# Shaping an antibody interface against MLP328

A protein surface that mixes nonpolar side chains with charged and polar groups poses a problem of compensation. Burying the nonpolar parts is favorable, but each polar group stripped of water needs a new partner. Here an antibody Fv meets that problem on MLP-like protein 328 (MLP328) from Arabidopsis thaliana.

Target sequence: MATSGTYVTEVPLKGSAEKHYKRWRSENHLFPDAIGHHIQGVTIHDGEWDSHGAIKIWNYTCDGKPEVFKERREIDDENMAVTFRGLEGHVMEQLKVYDVIFQFIQKSPDDIICKITMIWEKQNDDMPEPSNYMKFVKSLAADMDDHVLKA

Starting Fv: VH: EVQLVQSGAEVKKPGSSVKVSCKASGGTFSSYWIGWVRQAPGQGLEWMGGIIPIFGTADYAQKFQGRVTITADESTTTAYMELSGLTSDDTAVYYCAREGDYWYGMDVWGQGTTVTVSS VL: EIVLTQSPDFQSVTPKEKVTITCRASQSIGSSLHWYQQKPDQPPKLLIKYASQSFSGVPSRFSGSGSGTDFTLTINGLEAEDAGTYYCHQSSSLPYTFGPGTKVDIK

Predicted complex (target, then binder):
């Protein structure tokens, strides 16, 4: 039974990697309007919407349960990747490490992938692996796709 | 259904402090924002600060930083706001309010607690 | 912190007419703007969330629009019971802030 690990998945998306990256990097205030059944709110705790090192609070619904999550983000413009490092929240009661990396890679003029990497460590051996959270973040990327295309 | 019930009115002397309680029933106490908003007589709404109980730490508006302490007790589903160094300018109705489970906005408000600071 | 302004400060309106209240944010807040009605000696009541979504039980004459920095609350066909003060509120960034309020009276 693994006490830590790394999950990796790829989500096929349409359009521009740069526009998708911008949405995740800088425009989290648009998430409740776009995918409000998943994300009910995003609030800046510290910094700006587009700041490296900003701290944001997310209100979301995972497996029918409302949860809250505070993260500090790291921005890597060279690789079009943003990392959400877990600070506090329901997920941090289960995990002492929870870092999620969203990277946007242009495959052709109209096809991209979002590579999602989740680095995790359990609070203790009794905690489940975070497979439901991986399923959740995959659904965020997939459902955001249509809304980025319209912009 | 979620309800917020606040402690009763208080009359305070300048320089003292006041602690207002906000008891929540219904809903999931740990996951939603409990905010404190005050309103001086004839004035608008002023956000003082708030807490998401699972975080255990509060955020404050700059104006109140250093004078206000906001806490939450999950076992009693009660939030508290304590304001110190009271002056006549602190005479106001103090509300607690929460952000709903699935939607932004403060959808449930307490009845308000009148704090009167007499000189 | 994000400053919200409201216009007008006060309106006196004939029943059944349209009321328009604007809220402007000092920076983009997306749609994280909410509207409240407050009657004398009562707590505020949520009317509109996320700029345009009606809260449960709110009469259809109330509607909201806007995004970014400019937002509007509309009362289409004012009723006597709508007299009160209307506040906008942003939840885009801590600290949360409110607009200064717009008082609406019946002429």
């Amino acid at each position: 039974m693994a006490t830590s690990g790394t999950y990796v998945t790829e989500v096929p998306l349409k359009g521009s990697a740069e526009k998708h990256y911008k949405r995740w990097r800088s425009e989290n205030h648009l998430f409740p309007d776009a995918i409000g059944h998943h994300i009910q709110g995003v609030t800046i705790h510290d910094g700006e919407w587009d700041s490296h090192g900003a701290i944001k609070i997310w209100n979301y619904t995972c497996d029918g349960k409302p949860e809250v999550f505070k993260e500090r983000r790291e921005i890597d413009d060279e690789n079009m990747a943003v990392t959400f490092r877990g600070l506090e929240g329901h997920v941090m009661e289960q995990l002492k490490v929870y870092d999620v990396i969203f990277q946007f890679i242009q495959k052709s003029p109209d096809d991209i992938i979002c590579k999602i990497t989740m680095i995790w460590e359990k609070q203790n051996d009794d905690m489940p692996e975070p497979s439901n959270y991986m399923k959740f973040v995959k659904s965020l990327a997939a459902d955001m796709d249509d809304h980025v295309l319209k912009a | 259904e979620v309800q917020l019930v606040q402690s009763g009115a208080e009359v305070k002397k300048p320089g003292s402090s006041v602690k207002v309680s906000c008891k929540a029933s219904g809903g999931t106490f740990s996951s939603y924002w409990i905010g404190w908003v005050r309103q001086a007589p004839g004035q608008g709404l002023e956000w003082m600060g708030g807490i998401i109980p699972i975080f255990g730490t509060a955020d404050y508006a700059q104006k109140f930083q250093g004078r206000v302490t906001i806490t939450a007790d999950e076992s009693t589903t009660t939030a508290y706001m304590e304001l110190s160094g009271l002056t006549s300018d602190d005479t106001a109705v103090y509300y607690c309010a929460r952000e709903g489970d699935y939607w932004y906005g403060m959808d449930v408000w307490g009845q308000g607690t009148t704090v009167t600071v007499s000189s | 912190e994000i400053v919200l302004t409201q216009s007008p400060d006060f309106q006196s309106v004939t029943p059944k007419e349209k009321v328009t209240i604007t809220c402007r944010a000092s920076q983009s807040i997306g749609s994280s703007l909410h509207w409240y009605q407050q009657k004398p000696d009562q707590p505020p009541k949520l009317l509109i969330k996320y700029a345009s979504q009606s809260f449960s039980g709110v009469p259809s004459r109330f509607s909201g629009s806007g995004s970014g920095t400019d937002f509007t609350l509309t009362i289409n066909g004012l009723e006597a019971e709508d007299a009160g003060t209307y506040y906008c509120h942003q939840s885009s960034s801590l600290p949360y802030t409110f607009g200064p309020g717009t008082k609406v009276d019946i002429k």

All structures and binding effects described here come from computation, not measurement. Numbering is sequential along each chain, with binder residues marked VH or VL. Each design modifies the incumbent, the best design so far.

## 1. VH W33A/F55W

When VH W33A/F55W is applied, predicted binding should remain equally poor. The substitutions remove an indole from CDR-H1 and add one to CDR-H2. Neither version docks convincingly, so there are no contacts to interpret, and the starting Fv stays.

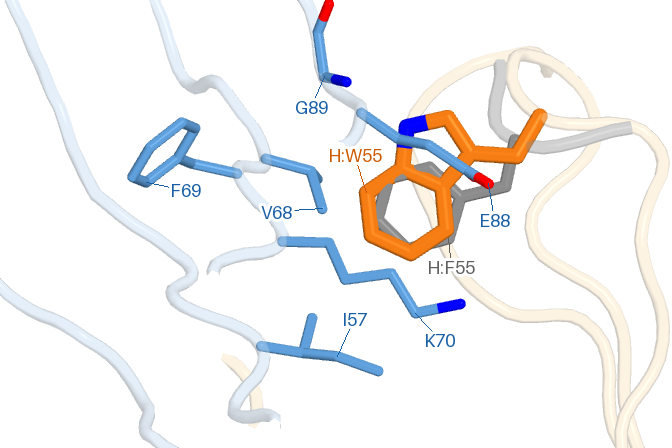
VH F55W near target Ile57, Val68 and Phe69, with the old side chain gray, the new one orange and the target's residues blue. Only one of the repeated predictions is pictured each time, with dashes for its possible hydrogen bonds; a bond that most other predictions lack is treated as absent in the text.

## 2. VH S30R and VL S32Y

As a result of VH S30R and VL S32Y, predicted affinity rises sharply. A defined pose emerges, with VH Arg30 in CDR-H1 forming a salt bridge to target Glu93. In CDR-L1, VL Tyr32 rests against target His29, Pro32 and Trp49 and hydrogen-bonds to the backbone of His29 and Val42. Both longer side chains plausibly reach partners that serine cannot, and both are kept.

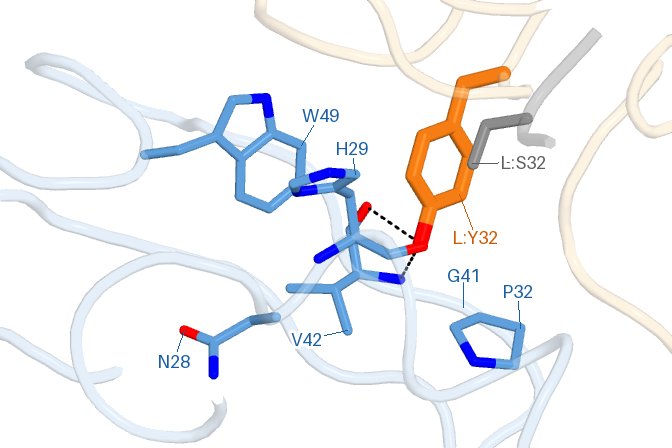
VL S32Y with target His29, Pro32, Val42 and Trp49.

## 3. VH W33A

Here is what VH W33A does: it raises predicted affinity. The CDR-H1 tryptophan only grazes target Ile57, and alanine makes no lasting contact. However, VH Phe55 now reaches target Phe69 and VH Trp103 reaches target Trp58, while VL Ser92 loses its hydrogen bond to target Trp49. Removing bulk may let neighboring loops settle. Alanine is carried forward.

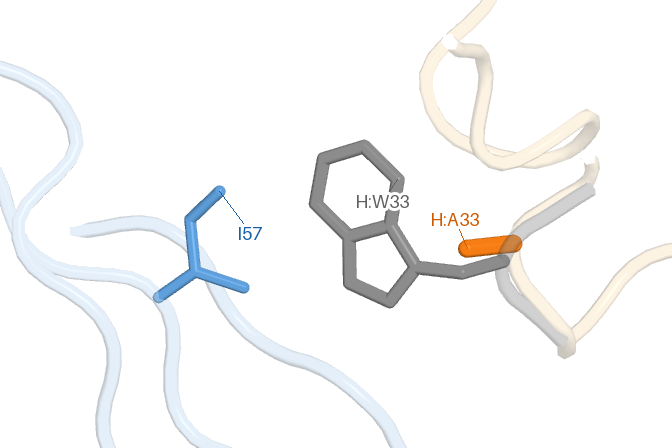
VH W33A beside target Ile57.

## 4. VH R30S and VL Y32S/S92Y

In terms of predicted binding, VH R30S with VL Y32S/S92Y is a large step backward. No reliable pose remains. The reversions remove the side chains that engage target Glu93, His29 and Pro32. Tyrosine also adds bulk in CDR-L3, where VL Ser92 pairs with the backbone of target Ile44, but its share of the damage is unclear. The incumbent stands.

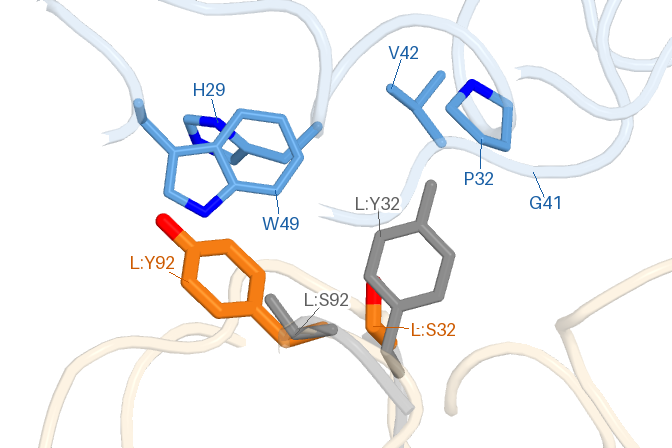
VL Y32S/S92Y with target His29, Pro32 and Trp49.

## 5. VH I52L

If VH I52L were made, modelled binding would probably be severely compromised. This CDR-H2 isoleucine only brushes target Ile57 and Val68, yet with leucine the Fv has no dependable placement. Such light contacts do not explain the loss, though β-branching may help shape the loop. Isoleucine stays.

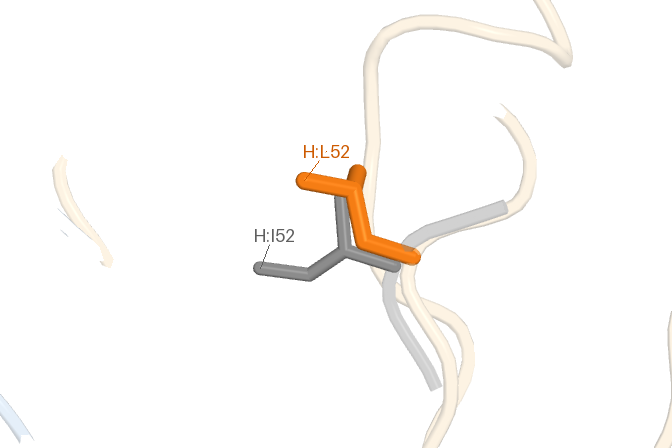
VH I52L, with the old binder laid onto the new pose.

## 6. VL S93R

When VL S93R is applied, predicted binding should strengthen. The CDR-L3 serine skims target Thr43 and Ile44. Arginine lies along Ile44, hydrogen-bonds to the target's Gly47 backbone and forms a salt bridge with its Glu48. A long aliphatic stem with a cationic tip seems to suit this acidic loop. Although VH Tyr104 loses a hydrogen bond to the backbone of target Gln40, the substitution is kept.

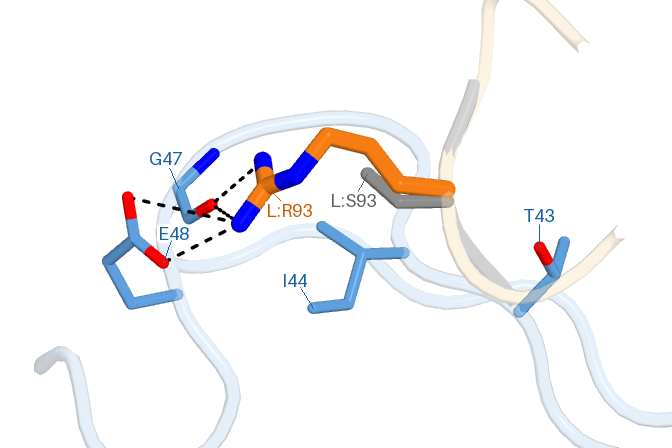
VL S93R with target Ile44, Gly47 and Glu48.

## 7. VH W103D and VL Y50R

As a result of VH W103D and VL Y50R, predicted affinity falls steeply. In CDR-H3, VH Trp103 covers the target's strands at Gln40–Thr43 and Ile57–Asn59, whereas aspartate hardly reaches Gln40. In CDR-L2, VL Arg50 replaces tyrosine's hydrogen bond to target Asp33 with a salt bridge. Lost aromatic coverage is the likelier cause, though neither substitution is tested alone. Both are discarded.

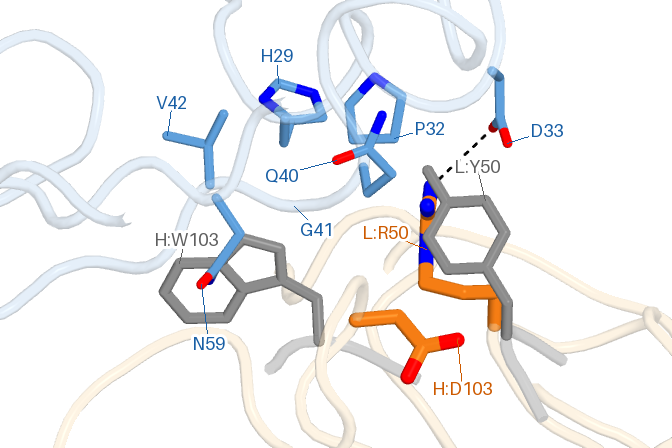
VH W103D and VL Y50R with target Pro32, Asp33, Gln40 and Asn59.

## 8. VH R30S and VL Y32S

Here is what VH R30S and VL Y32S do: they lower predicted affinity. The salt bridge to target Glu93 disappears, as does ring packing against target His29, Pro32 and Val42. Unlike in design 4, a pose survives, perhaps because VL Arg93 is present or VL Ser92 is intact. The incumbent holds.

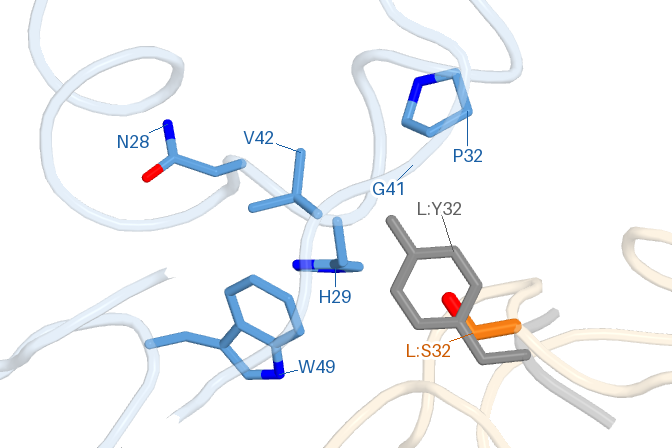
VL Y32S with target His29, Pro32 and Val42.

## 9. VH R30S/G50W and VL R93S

In terms of predicted binding, VH R30S/G50W with VL R93S is a slight step backward. The salt bridges to target Glu93 and Glu48 are lost. Meanwhile VH Trp50 in CDR-H2 meets target Ile57, which glycine does not, and VL Tyr96 gains a hydrogen bond to target Thr43. These gains may cushion the loss, but nothing is carried forward.

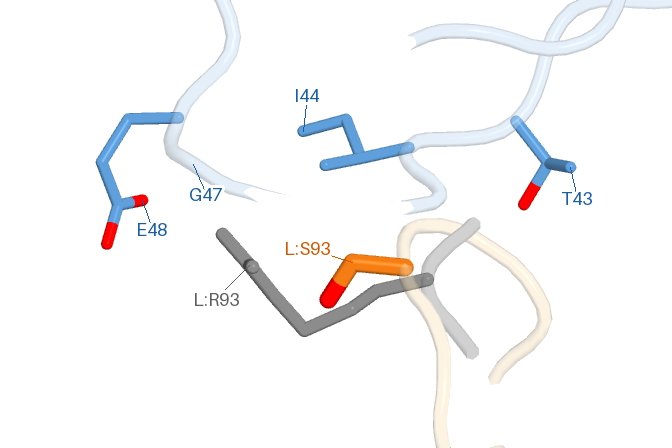
VL R93S with target Ile44, Gly47 and Glu48.

## 10. VH G50W/E99F

If VH G50W/E99F were made, modelled binding would probably improve slightly. VH Trp50 lightly touches target Thr43 and Ile57, while VH position 99 in CDR-H3 makes no stable contact before or after. The bond from VL Tyr96 to target Thr43 appears again, suggesting an indirect effect of the tryptophan. Despite some lost VL packing, the pair joins the incumbent.

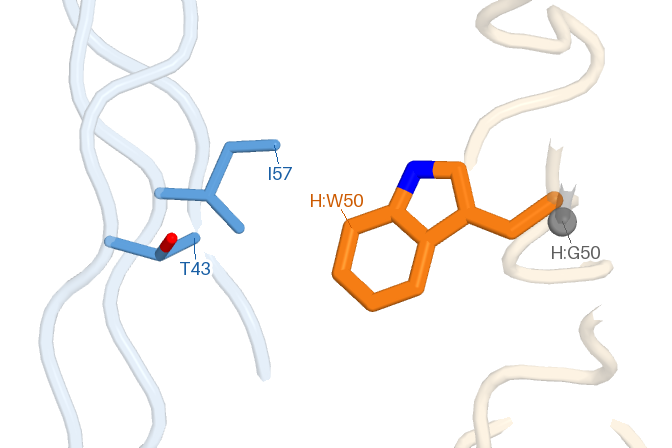
VH G50W with target Thr43 and Ile57.

## 11. VL S92Q/R93S

When VL S92Q/R93S is applied, predicted binding should stay about the same. VL Gln92 preserves serine's backbone bonds, adds packing against target Ile44 and Trp49, and hydrogen-bonds to Trp49. VL Ser93 gives up arginine's links to target Gly47 and Glu48. Gain and loss may cancel, and the incumbent remains.

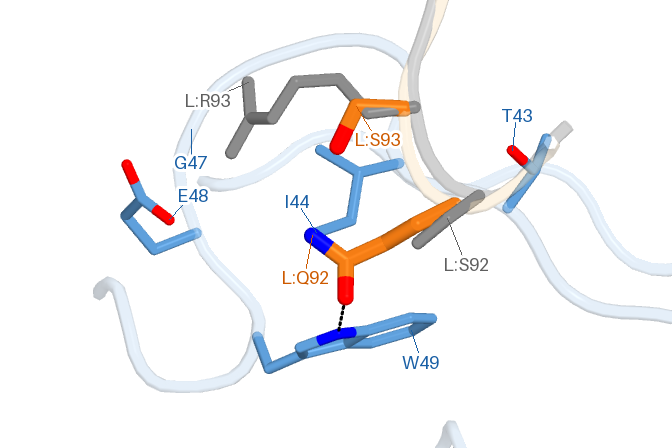
VL S92Q/R93S with target Ile44, Glu48 and Trp49.

## 12. VH W103Y/Y104W

As a result of VH W103Y/Y104W, affinity is predicted to rise. VH Trp104 replaces a scarcely engaged tyrosine and takes over the strand surface, covering target Gly41–Thr43, Ile57, Asn59 and Val68. VH Tyr103 instead lies against target Pro32 and pairs backbone to backbone with target Gln40. The swap apparently gives both rings useful work, and it is adopted.

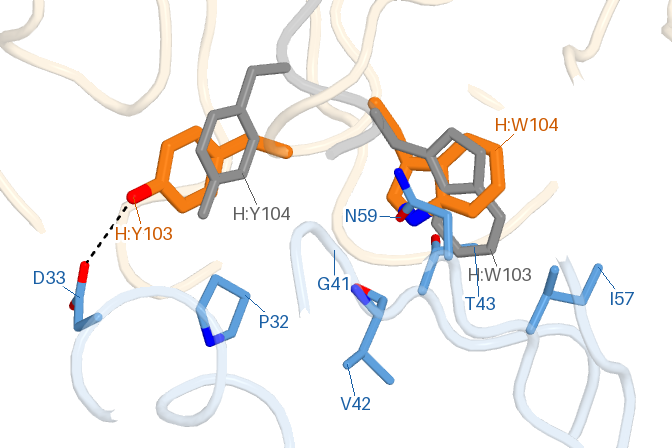
VH W103Y/Y104W with target Pro32, Val42, Ile57 and Asn59, the old binder laid onto the new pose.

## 13. VH D101P/Y102T and VL G30Y

Here is what VH D101P/Y102T with VL G30Y does: it leaves predicted affinity roughly unchanged. VL Tyr30 adds CDR-L1 packing against target His29 and Trp49, and VH Pro101 gains a backbone bond to target Gly41. However, VH Thr102 touches target Gln40 less than tyrosine does, and VH Tyr103 shifts from target Pro32 and Gln40 toward Gly41 and Val42. The CDR-H3 rearrangement may offset the gains. None of the substitutions is kept.

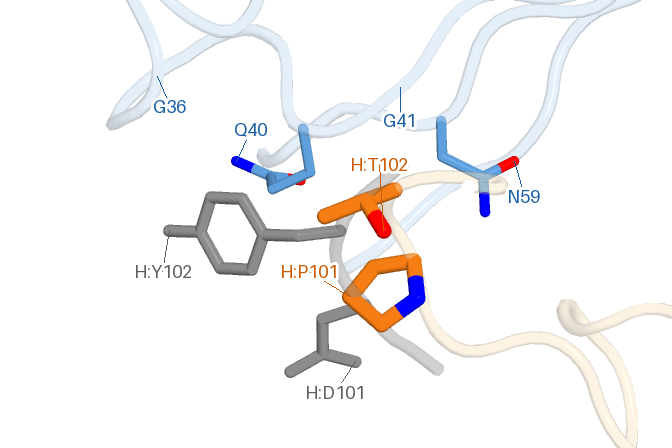
VH D101P/Y102T with target Gln40, Gly41 and Asn59.

## 14. VH F99Y/Y103F/W104Y

In terms of predicted binding, VH F99Y/Y103F/W104Y is a step backward. VH Phe103 moves from target Pro32 to Ile57–Asn59, while VH Tyr104 engages only target Gln40. VH position 99 still makes no lasting contact. The smaller rings seem unable to match the indole's coverage, and the incumbent stays.

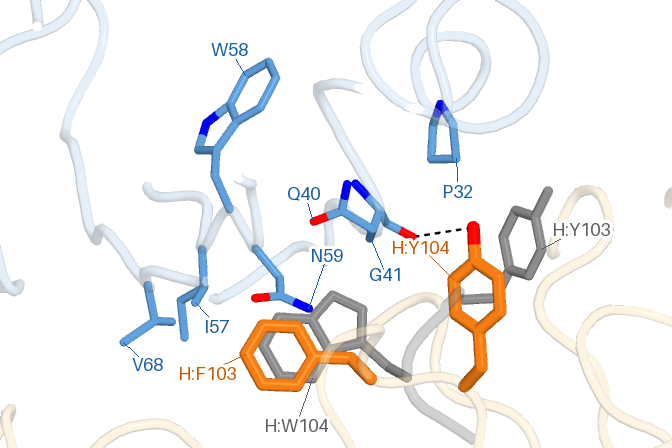
VH Y103F/W104Y with target Gln40, Ile57, Trp58 and Asn59.

## 15. VH Y102T/Y103R

If VH Y102T/Y103R were made, modelled binding would probably be compromised. Both positions retain their contacts, and VH Arg103 even adds a salt bridge to target Asp33. Elsewhere, VH Asp101 loses its backbone bond to target Asn59, VH Trp104 leaves target Gly41, and VL Tyr32 loses its bond to target His29. The ion pair may not repay that disturbance, and the design is dropped.

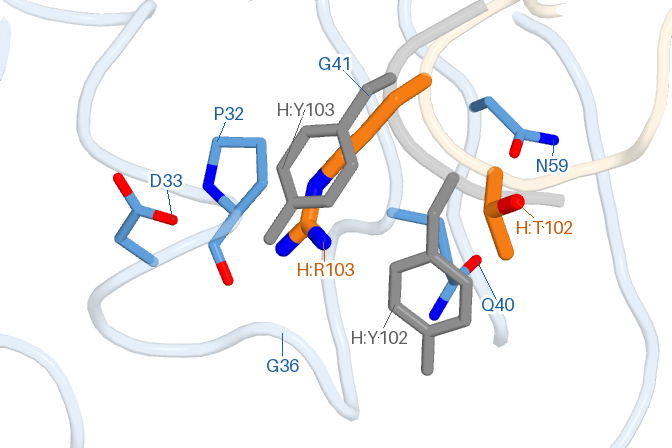
VH Y102T/Y103R with target Pro32, Asp33 and Gln40.

## 16. VH S31T and VL G30Y

When VH S31T and VL G30Y are applied, predicted binding should strengthen slightly. In CDR-H1, threonine keeps serine's hydrogen bond to target His90 and, with an extra methyl group, fits against target Pro66, Glu67 and His90. VL Tyr30 reaches target His29 and Trp49, where glycine offers no contact. Both are kept.

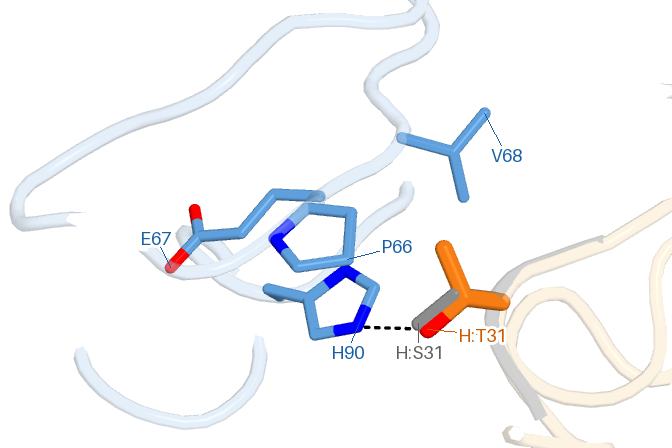
VH S31T with target Pro66, Glu67 and His90.

## What MLP328 wants from a binder

Design 16 is the best overall and is predicted to bind far better than the start. It carries VH S30R/S31T/W33A/G50W/E99F/W103Y/Y104W and VL G30Y/S32Y/S93R.

Final Fv: VH: EVQLVQSGAEVKKPGSSVKVSCKASGGTFRTYAIGWVRQAPGQGLEWMGWIIPIFGTADYAQKFQGRVTITADESTTTAYMELSGLTSDDTAVYYCARFGDYYWGMDVWGQGTTVTVSS VL: EIVLTQSPDFQSVTPKEKVTITCRASQSIYSYLHWYQQKPDQPPKLLIKYASQSFSGVPSRFSGSGSGTDFTLTINGLEAEDAGTYYCHQSSRLPYTFGPGTKVDIK

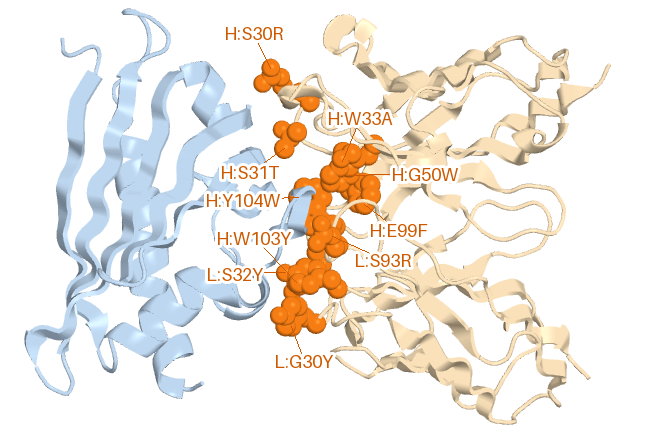
The final complex, with the target pale blue, the binder pale orange and side chains that differ from the start as orange spheres.

The predictions favor an aromatic center, with VH Trp104 across the target's strands, VH Tyr103 against target Pro32, and VH Phe55 over target Ile57 and Val68. Nearby, they favor tyrosines at VL 30 and 32 against target His29 and Trp49. Arginines at VH 30 and VL 93 complement target Glu93 and Glu48, while the CDR-L3 backbone hydrogen-bonds along target Thr43 and Ile44.

They also favor a small residue at VH 33 and isoleucine over leucine at VH 52, where direct contact is a poor guide to importance. They disfavor removing tryptophan from CDR-H3, returning VH Arg30 and VL Tyr32 to serine together, and the tested combinations that trade a tyrosine for an arginine beside target Asp33.